Researcher: The target is a bacterial DinB-like domain-containing protein: MTWRPVEGMLTLGQLVRHLAQAEMMCQEVVKGHWDLKQLLAVRRDLDLIEATGPAENLMAELALLEVTHRETLELLGTLTDEDLARSMNGLAGRVTLYDVILGLCEHEAHHRGQIVAYLRMLGIEHLSPWGF

The starting nanobody, numbered sequentially along its chain, is: QVQLVESGGGLVQAGGSLRLSCAASGSGFIIRNMGWYRQAPGKQRELVAVISGSGITAYADSVEGRSTISSDNAKNTVYLQLSSLKPEDTAVYYCNALVLLRGGGITFYYYWGQGTQVTVSS

Structure prediction before any mutation:
């Protein structure tokens, strides 16, 4: 699975790995190890393809995402309203942990659309992202 | 830096069992996941099992029901119990760790061990 649409884009395996890494980073923000500004500043300076690495086994990346997503759900299930209201630095000012979690959902929706586009370019049959 | 050392490989008869171990050493990192991969001659490296730091597991279909991954987080060690071994399980088994830098950044590092041979005779 080393195919990519054009030079400079992630492969399908790398997209899946990227989703898992984004959840791991969000988990660190939830735990209070990072604020959003710190997270995004570090990620902005990275070569995304090199930083993601050679995700050549799609099934391995799907297993990683499954395990990571289950961890994320368990962690989010422990949060109180007070936790969600905790503020931190964002790129353009203060944000709440709730905003960070919504940002993760938006990030996943963005890449879900990208994955569907990849599947269509490859001629692979898939379910609609909306269930129809 | 993280170093991974696998052990427990060897020759076993079909139907037998083996327990593989992988010890991670190093400091200053959060180990996010550890896992086992294998590579048979002439084939691509494939996932066998993965375990998260919180103990959540996933398995490849090829070993589902015949393998158990577990961890001892205090020792940074992961185990793979293989049972009902088949000649098709013959491969070099590699330990893998996914780590995240503590305090310094959010760069993900993938470390691999040198591998341990598992040979299943018919």
């Amino acid at each position: 699975m080393t195919w990519r649409p054009v030079e400079g884009m992630l492969t399908l395996g790398q997209l899946v790995r990227h989703l898992a890494q984004a959840e791991m980073m969000c988990q660190e923000v939830v735990k209070g190890h990072w604020d959003l500004k710190q997270l995004l500043a570090v990620r902005r300076d990275l070569d995304l393809i090199e930083a993601t690495g050679p995700a050549e086994n799609l099934m391995a990346e799907l297993a990683l995402l499954e395990v990571t997503h289950r961890e994320t759900l368990e962690l989010l299930g422990t949060l109180t309203d007070e936790d969600l209201a905790r503020s931190m630095n964002g790129l353009a000012g203060r944000v709440t942990l709730y905003d960070v979690i919504l940002g993760l959902c938006e990030h996943e929706a963005h890449h879900r659309g990208q994955i569907v586009a990849y599947l269509r370019m490859l001629g692979i049959e898939h379910l609609s992202p909306w269930g129809f | 830096q993280v170093q991974l050392v696998e052990s427990g490989g060897g020759l076993v008869q079909a139907g037998g069992s083996l327990r593989l171990s992988c010890a991670a050493s190093g400091s200053g990192f959060i180990i996010r996941n550890m896992g086992w991969y294998r590579q048979a001659p002439g084939k691509q490296r494939e996932l066998v099992a993965v375990i998260s730091g919180s103990g959540i597991t996933a398995y490849a279909d090829s070993v589902e029901g015949r393998s158990t991954i577990s961890s001892d987080n205090a020792k940074n060690t992961v185990y793979l119990q293989l049972s009902s071994l088949k000649p098709e399980d013959t491969a070099v088994y590699y330990c893998n760790a996914l780590v995240l830098l503590r305090g310094g950044g959010i760069t993900f590092y993938y470390y691999w061990g040198q591998g341990t041979q598992v040979t299943v005779s018919s």

Modeller: All structures and binding changes here are computational predictions, not observations.

Researcher: Where does the G53S/F108S/Y110N mutant stand against the starting sequence in predicted binding?

Modeller: Far behind it, and the complex cannot be modelled reliably. In the starting nanobody's CDR3, F108 rests against the target's Q21, M24 and M25, while Y110 lies against R17 and hydrogen-bonds to Q21. G53, in CDR2, only grazes the target's E71. Trading aromatic rings for small polar groups plausibly removes needed packing, but no edit is tested alone. The start remains the parent sequence.

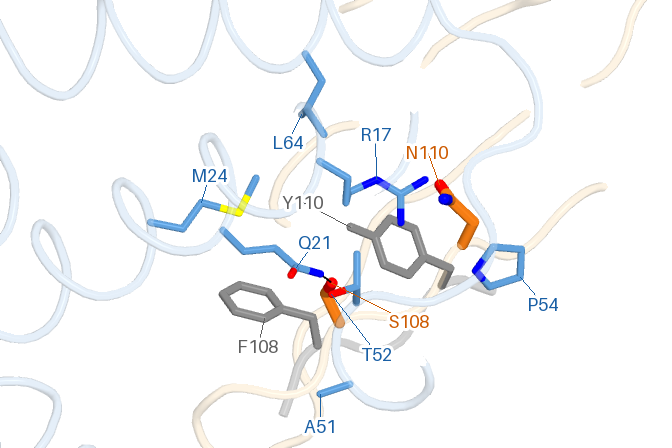
F108S and Y110N near target R17, Q21 and M24, with old side chains in gray, new ones in orange and target residues in blue. Only one of the repeated predictions is pictured each time, with dashes for its possible hydrogen bonds; only those that persist from model to model count as bonds in the text.

Researcher: What does T57Y/L101Y/G104F do to predicted binding?

Modeller: Nothing notable, so the parent sequence stays. In CDR2, position 57 gives up a backbone hydrogen bond to the target's R70 and just brushes V67. In CDR3, Y101 finds no lasting partner, and F104 skims the target's W34 and V42. The binder's R102 gains a salt bridge to E28, but the added rings themselves find little to hold.

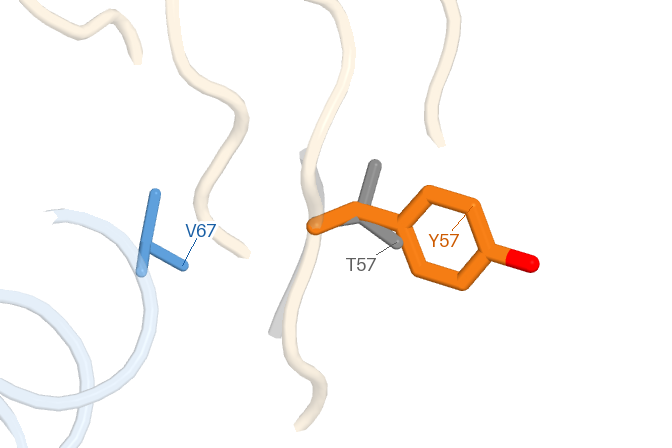
T57Y beside target V67.

Researcher: What's the predicted binding outcome of I56V/F108L/Y110N?

Modeller: A reduction, and the edits are dropped. V56, in CDR2, keeps isoleucine's contacts with the target's V67, R70 and E71. L108 still reaches Q21 and M24 but loses M25, and N110 loses the Q21 hydrogen bond and hardly reaches R17. That points toward the smaller CDR3 side chains as the likelier cause.

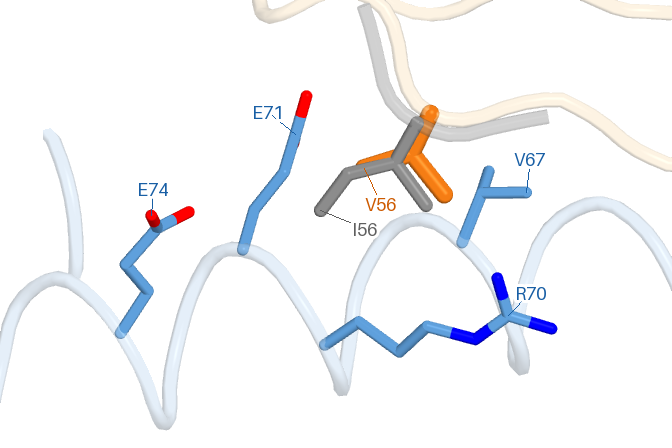
I56V among target V67, R70, E71 and E74.

Researcher: Should N33H/G105K/I106M be considered a gain-of-binding mutant?

Modeller: Yes, it is predicted to gain binding, and it becomes the parent sequence. In CDR1, N33 meets only the target's L64, whereas the larger histidine also reaches M24 and V67 and hydrogen-bonds to T68. In CDR3, K105 only grazes V42, and M106 keeps W34 and L39 while exchanging M25 and V42 for Q38. The histidine's wider reach is a plausible explanation, though the credit cannot be divided.

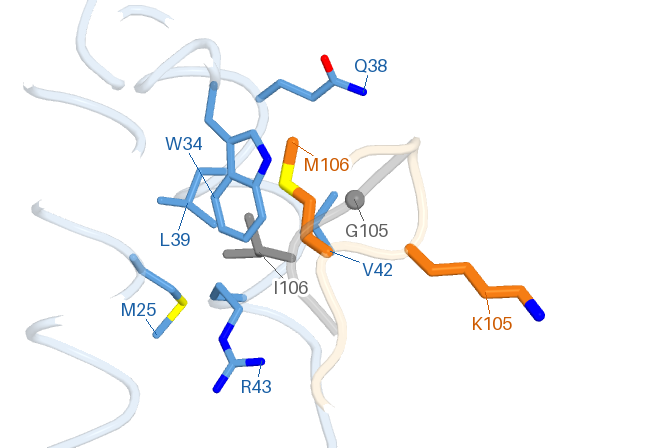
I106M and G105K near target W34, Q38, L39 and V42.

Researcher: Would you expect R102Q/M106E to loosen the binder's hold?

Modeller: No, the predicted hold is about the same, and the parent sequence stands. Neither arginine nor glutamine at 102 has a stable partner here. E106 lies against the target's W34, Q38 and L39 just as methionine does, which suggests a site exposed enough to tolerate a charged tip.

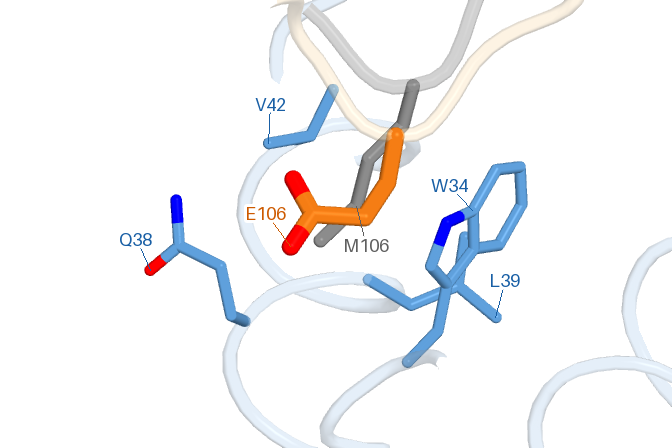
M106E against target W34, Q38 and L39.

Researcher: Where does S52T/G53F/R102N stand relative to the parent sequence?

Modeller: Level with it in predicted binding, so it is not kept. In CDR2, T52 loses serine's hydrogen bond to the target's E71 but stays against that residue and also meets V67. F53 and N102 make no persistent contact. The extra packing may offset the missing bond.

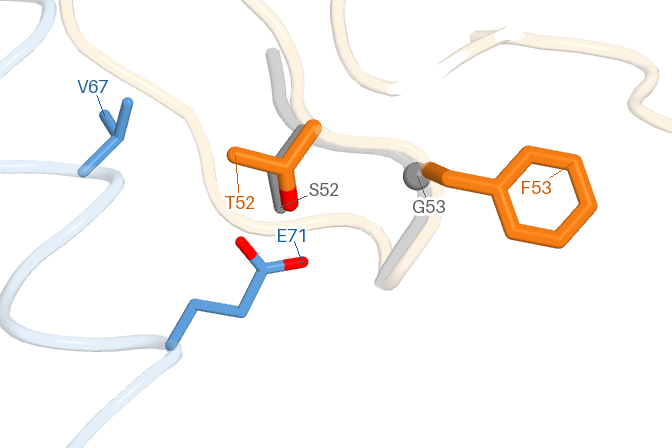
S52T and G53F near target V67 and E71.

Researcher: What does S52G/T57Y/R102H do to binding?

Modeller: Predicted binding holds steady, and the parent sequence is retained. G52 has no hydroxyl for the target's E71, Y57 loses the backbone bond to R70, and H102 makes no lasting contact. The binder's R32 also loses its salt bridge to E71, while the binder's H33 switches its hydrogen bond from T68 to E71. That glutamate seems able to change partners.

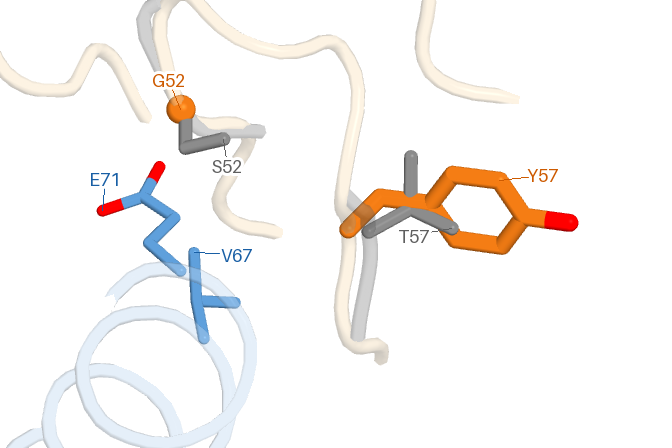
S52G and T57Y near target V67 and E71.

Researcher: What's the binding outcome of R32Q/S52N/A58S?

Modeller: A large predicted reduction, so it is set aside. R32, in CDR1, forms salt bridges with the target's E28 and E71, hydrogen-bonds to Q27 and leans on M24. Neutral glutamine keeps only M24. In CDR2, N52 hydrogen-bonds to E71 and the backbone of V67, and S58 bonds to E66. These apparently cannot make up for losing a positive charge between the glutamates.

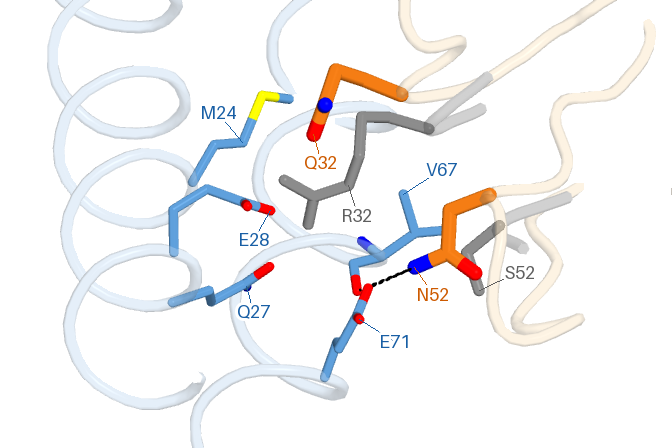
R32Q and S52N with target M24, Q27, E28, V67 and E71.

Researcher: Should H33Q/L100G be considered a gain-of-binding mutant?

Modeller: No, it is predicted to lose a great deal of binding, and the parent sequence stays. Q33 retains the target's L64 but loses M24, V67 and the T68 hydrogen bond. In CDR3, L100 lies against E28 and W34, and glycine has no side chain to do so. The binder's Y110 also loses its bond to Q21. Either edit, or both, could be responsible.

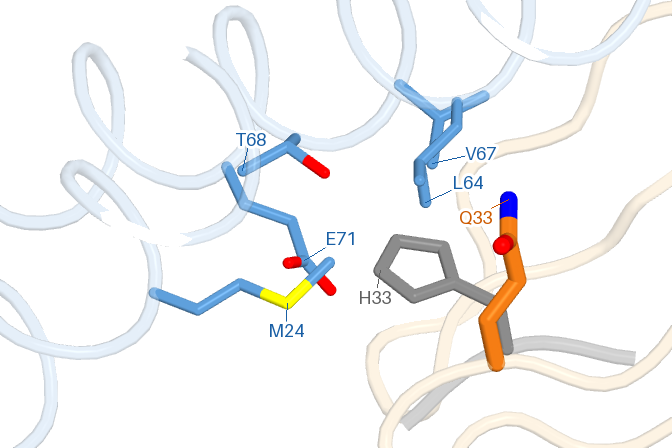
H33Q near target M24, L64, V67 and T68.

Researcher: Would you expect R32T/V50D to loosen the hold?

Modeller: Yes, the predicted hold is far looser, and the model finds no dependable docking arrangement. Threonine has neither the length nor the charge to replace R32 between the target's E28 and E71. V50, in CDR2, sits just within reach of A63 and V67, a nonpolar setting that probably suits aspartate poorly. Neither edit is kept.

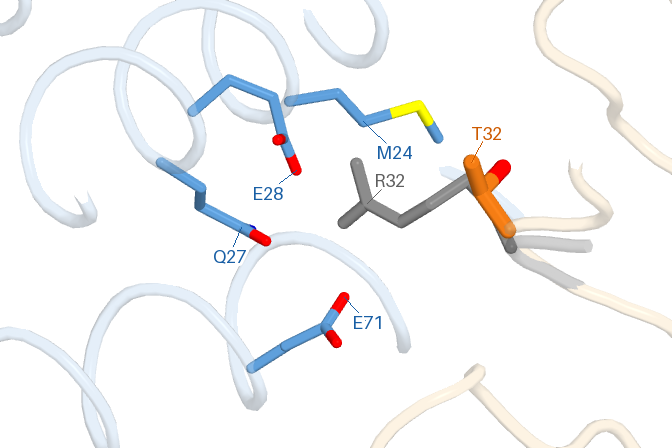
R32T near target M24, Q27, E28 and E71.

Researcher: Where does S52Y/F108M stand relative to the parent sequence?

Modeller: Far behind in predicted binding, with a placement too uncertain to read contacts from. Tyrosine may be too bulky where S52 meets the target's E71, and flexible methionine may be a poor substitute for a flat ring against Q21, M24 and M25. The parent sequence is unchanged.

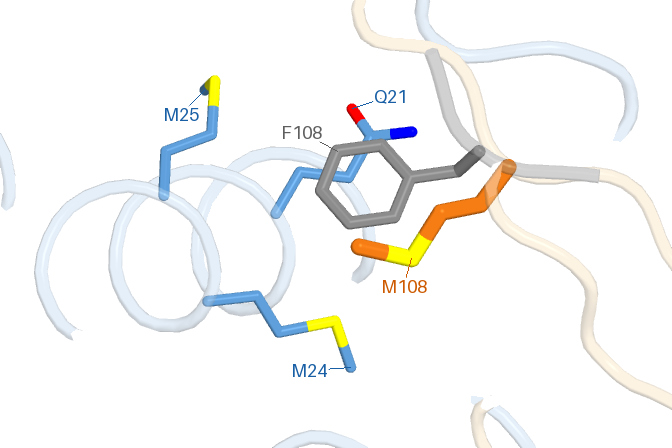
F108M near target Q21, M24 and M25.

Researcher: What does G53S/A58W do to binding?

Modeller: It strengthens predicted binding, and this mutant is the new parent sequence. A58 scarcely reaches the target, whereas tryptophan settles against its A63 and V67. S53 only grazes E71, as glycine does, so covering that nonpolar patch is the likelier source of the gain. It comes even though the binder's H33 loses its packing against M24, L64 and V67.

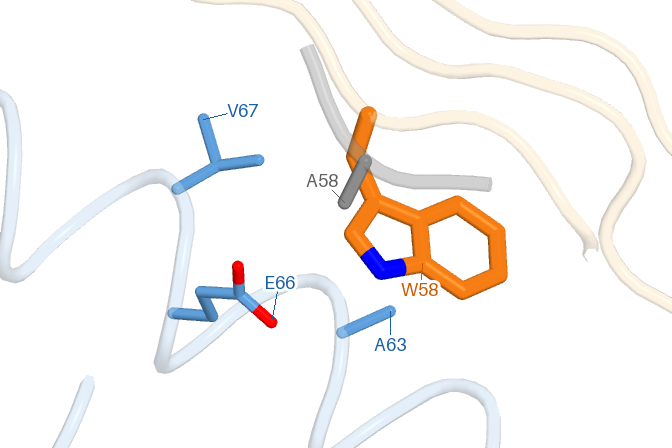
A58W beside target A63, E66 and V67.

Researcher: What's the binding outcome of R32Q/S54H/F108L?

Modeller: A large predicted reduction, so nothing carries forward. Q32 again keeps only the target's M24, and L108 again loses M25. In CDR2, H54 preserves serine's hydrogen bond to E71 and adds some packing, making it the least likely culprit.

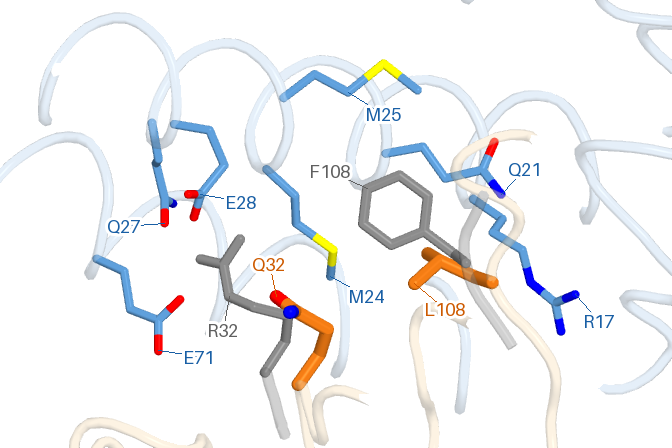
F108L and R32Q with target Q21, M24, M25, Q27, E28 and E71.

Researcher: Should R32W/F108H be considered a gain-of-binding mutant?

Modeller: No, it loses binding in the prediction and is not adopted. W32 spreads over the target's M24, Q27 and E28 but forms no salt bridges. Removing arginine's charge from beside the target's like-charged K31 is apparently not enough to compensate. The smaller, more polar ring of H108 keeps Q21 and M25 but loses M24.

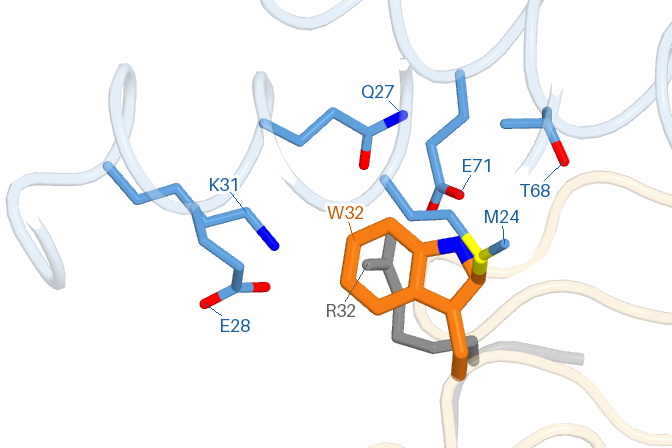
R32W near target M24, Q27, E28, K31 and E71.

Researcher: Would you expect H33K/T57Y/L100K to loosen the hold?

Modeller: No, it is predicted to tighten it, and this becomes the parent sequence. K33 keeps the hydrogen bond to the target's T68, lies along V67 and T68, and adds a salt bridge to E71. K100 keeps leucine's contacts with E28 and W34, adding a salt bridge to E28 and a hydrogen bond to the target's H33. Y57 retains the backbone bond to R70. Since T57Y also appears in neutral mutants, the lysines probably matter more, each pairing a long chain for packing with a charge that complements a glutamate.

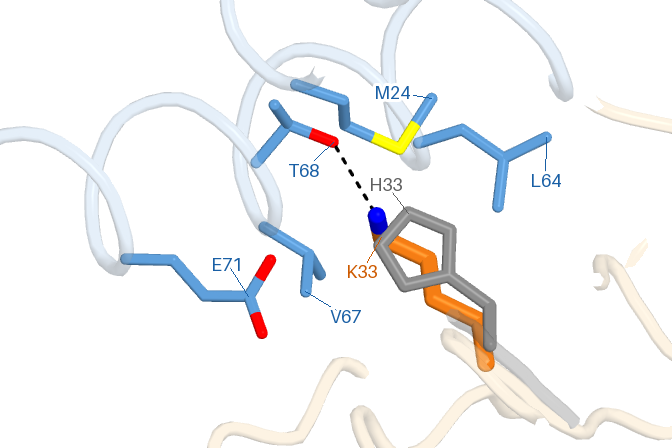
H33K with target V67, T68 and E71.

Researcher: Where does K100R/F108G stand relative to the parent sequence?

Modeller: Far behind in predicted binding, so the parent sequence remains. R100 keeps the salt bridge to the target's E28 but loses the packing there and on W34, as well as the bond to the target's H33. F108 by now rests against M24, M25 and W34, and glycine abandons that hydrophobic patch. With both changed, arginine cannot be judged by itself.

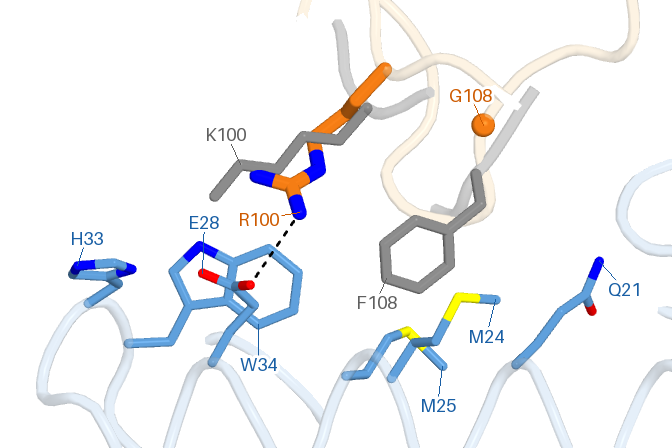
K100R and F108G near target M24, M25, E28, H33 and W34.

Researcher: What does L98F/K100Y/F108N do to binding?

Modeller: It greatly weakens predicted binding and is not kept. In CDR3, F98 holds on to the target's M24 and adds L64. Y100 still lies against E28 and W34, but without lysine's salt bridge or hydrogen bond. Polar N108 meets only Q21. The extra bulk at 98 seems unable to offset those losses.

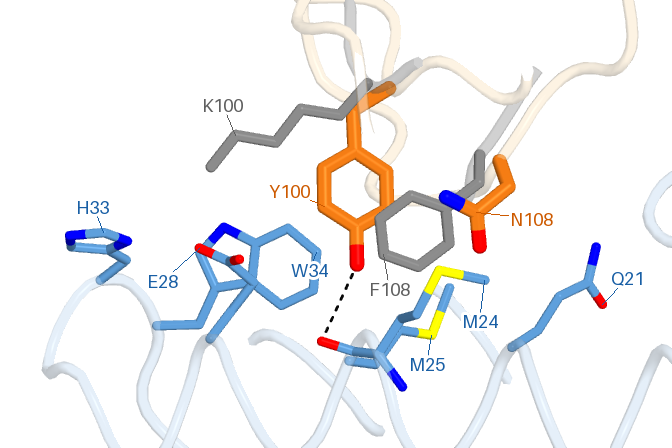
F108N and K100Y near target Q21, M24, M25, E28, H33 and W34.

Researcher: Which design is best overall?

Modeller: The one carrying N33K/G53S/T57Y/A58W/L100K/G105K/I106M. It is predicted to bind far better than the start, with a confidently modelled interface: QVQLVESGGGLVQAGGSLRLSCAASGSGFIIRKMGWYRQAPGKQRELVAVISSSGIYWYADSVEGRSTISSDNAKNTVYLQLSSLKPEDTAVYYCNALVKLRGGKMTFYYYWGQGTQVTVSS

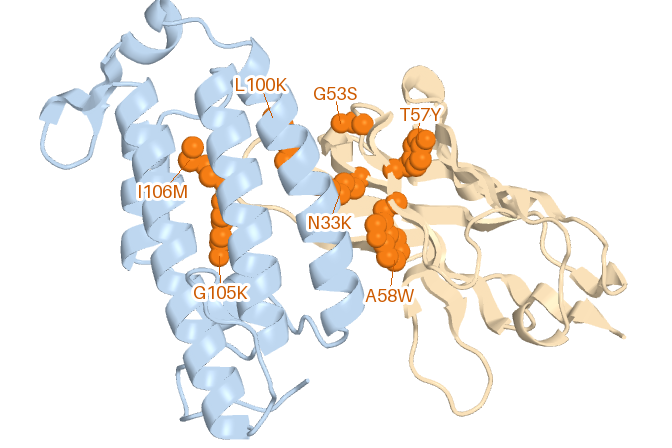
The final complex, with the target in pale blue, the binder in pale orange and side chains that differ from the start as orange spheres.

Researcher: What does this target want from a binder?

Modeller: The predictions favor long, positively charged side chains facing the target's E28 and E71. The binder's R32 bridges both, K100 pairs with E28, and K33 pairs with E71, which also accepts hydrogen bonds from S52 and S54.

They also favor hydrophobic cover: the binder's F108 over the target's M24, M25 and W34, L98 against M24, and W58 and I56 along the helix bearing A63 and V67. The binder's Y110 rests against R17, and framework residues Y37 and L47 against A60. Binder positions 57, 102 and 106 look more tolerant, and 52 accepts small residues.

Above all, avoid replacing R32 or F108. Every mutant that does so is predicted to bind worse, though always with other edits present. Shrinking Y110, stripping the side chain from 100, or placing aspartate at 50 or tyrosine at 52 also looks risky, with the same caveat.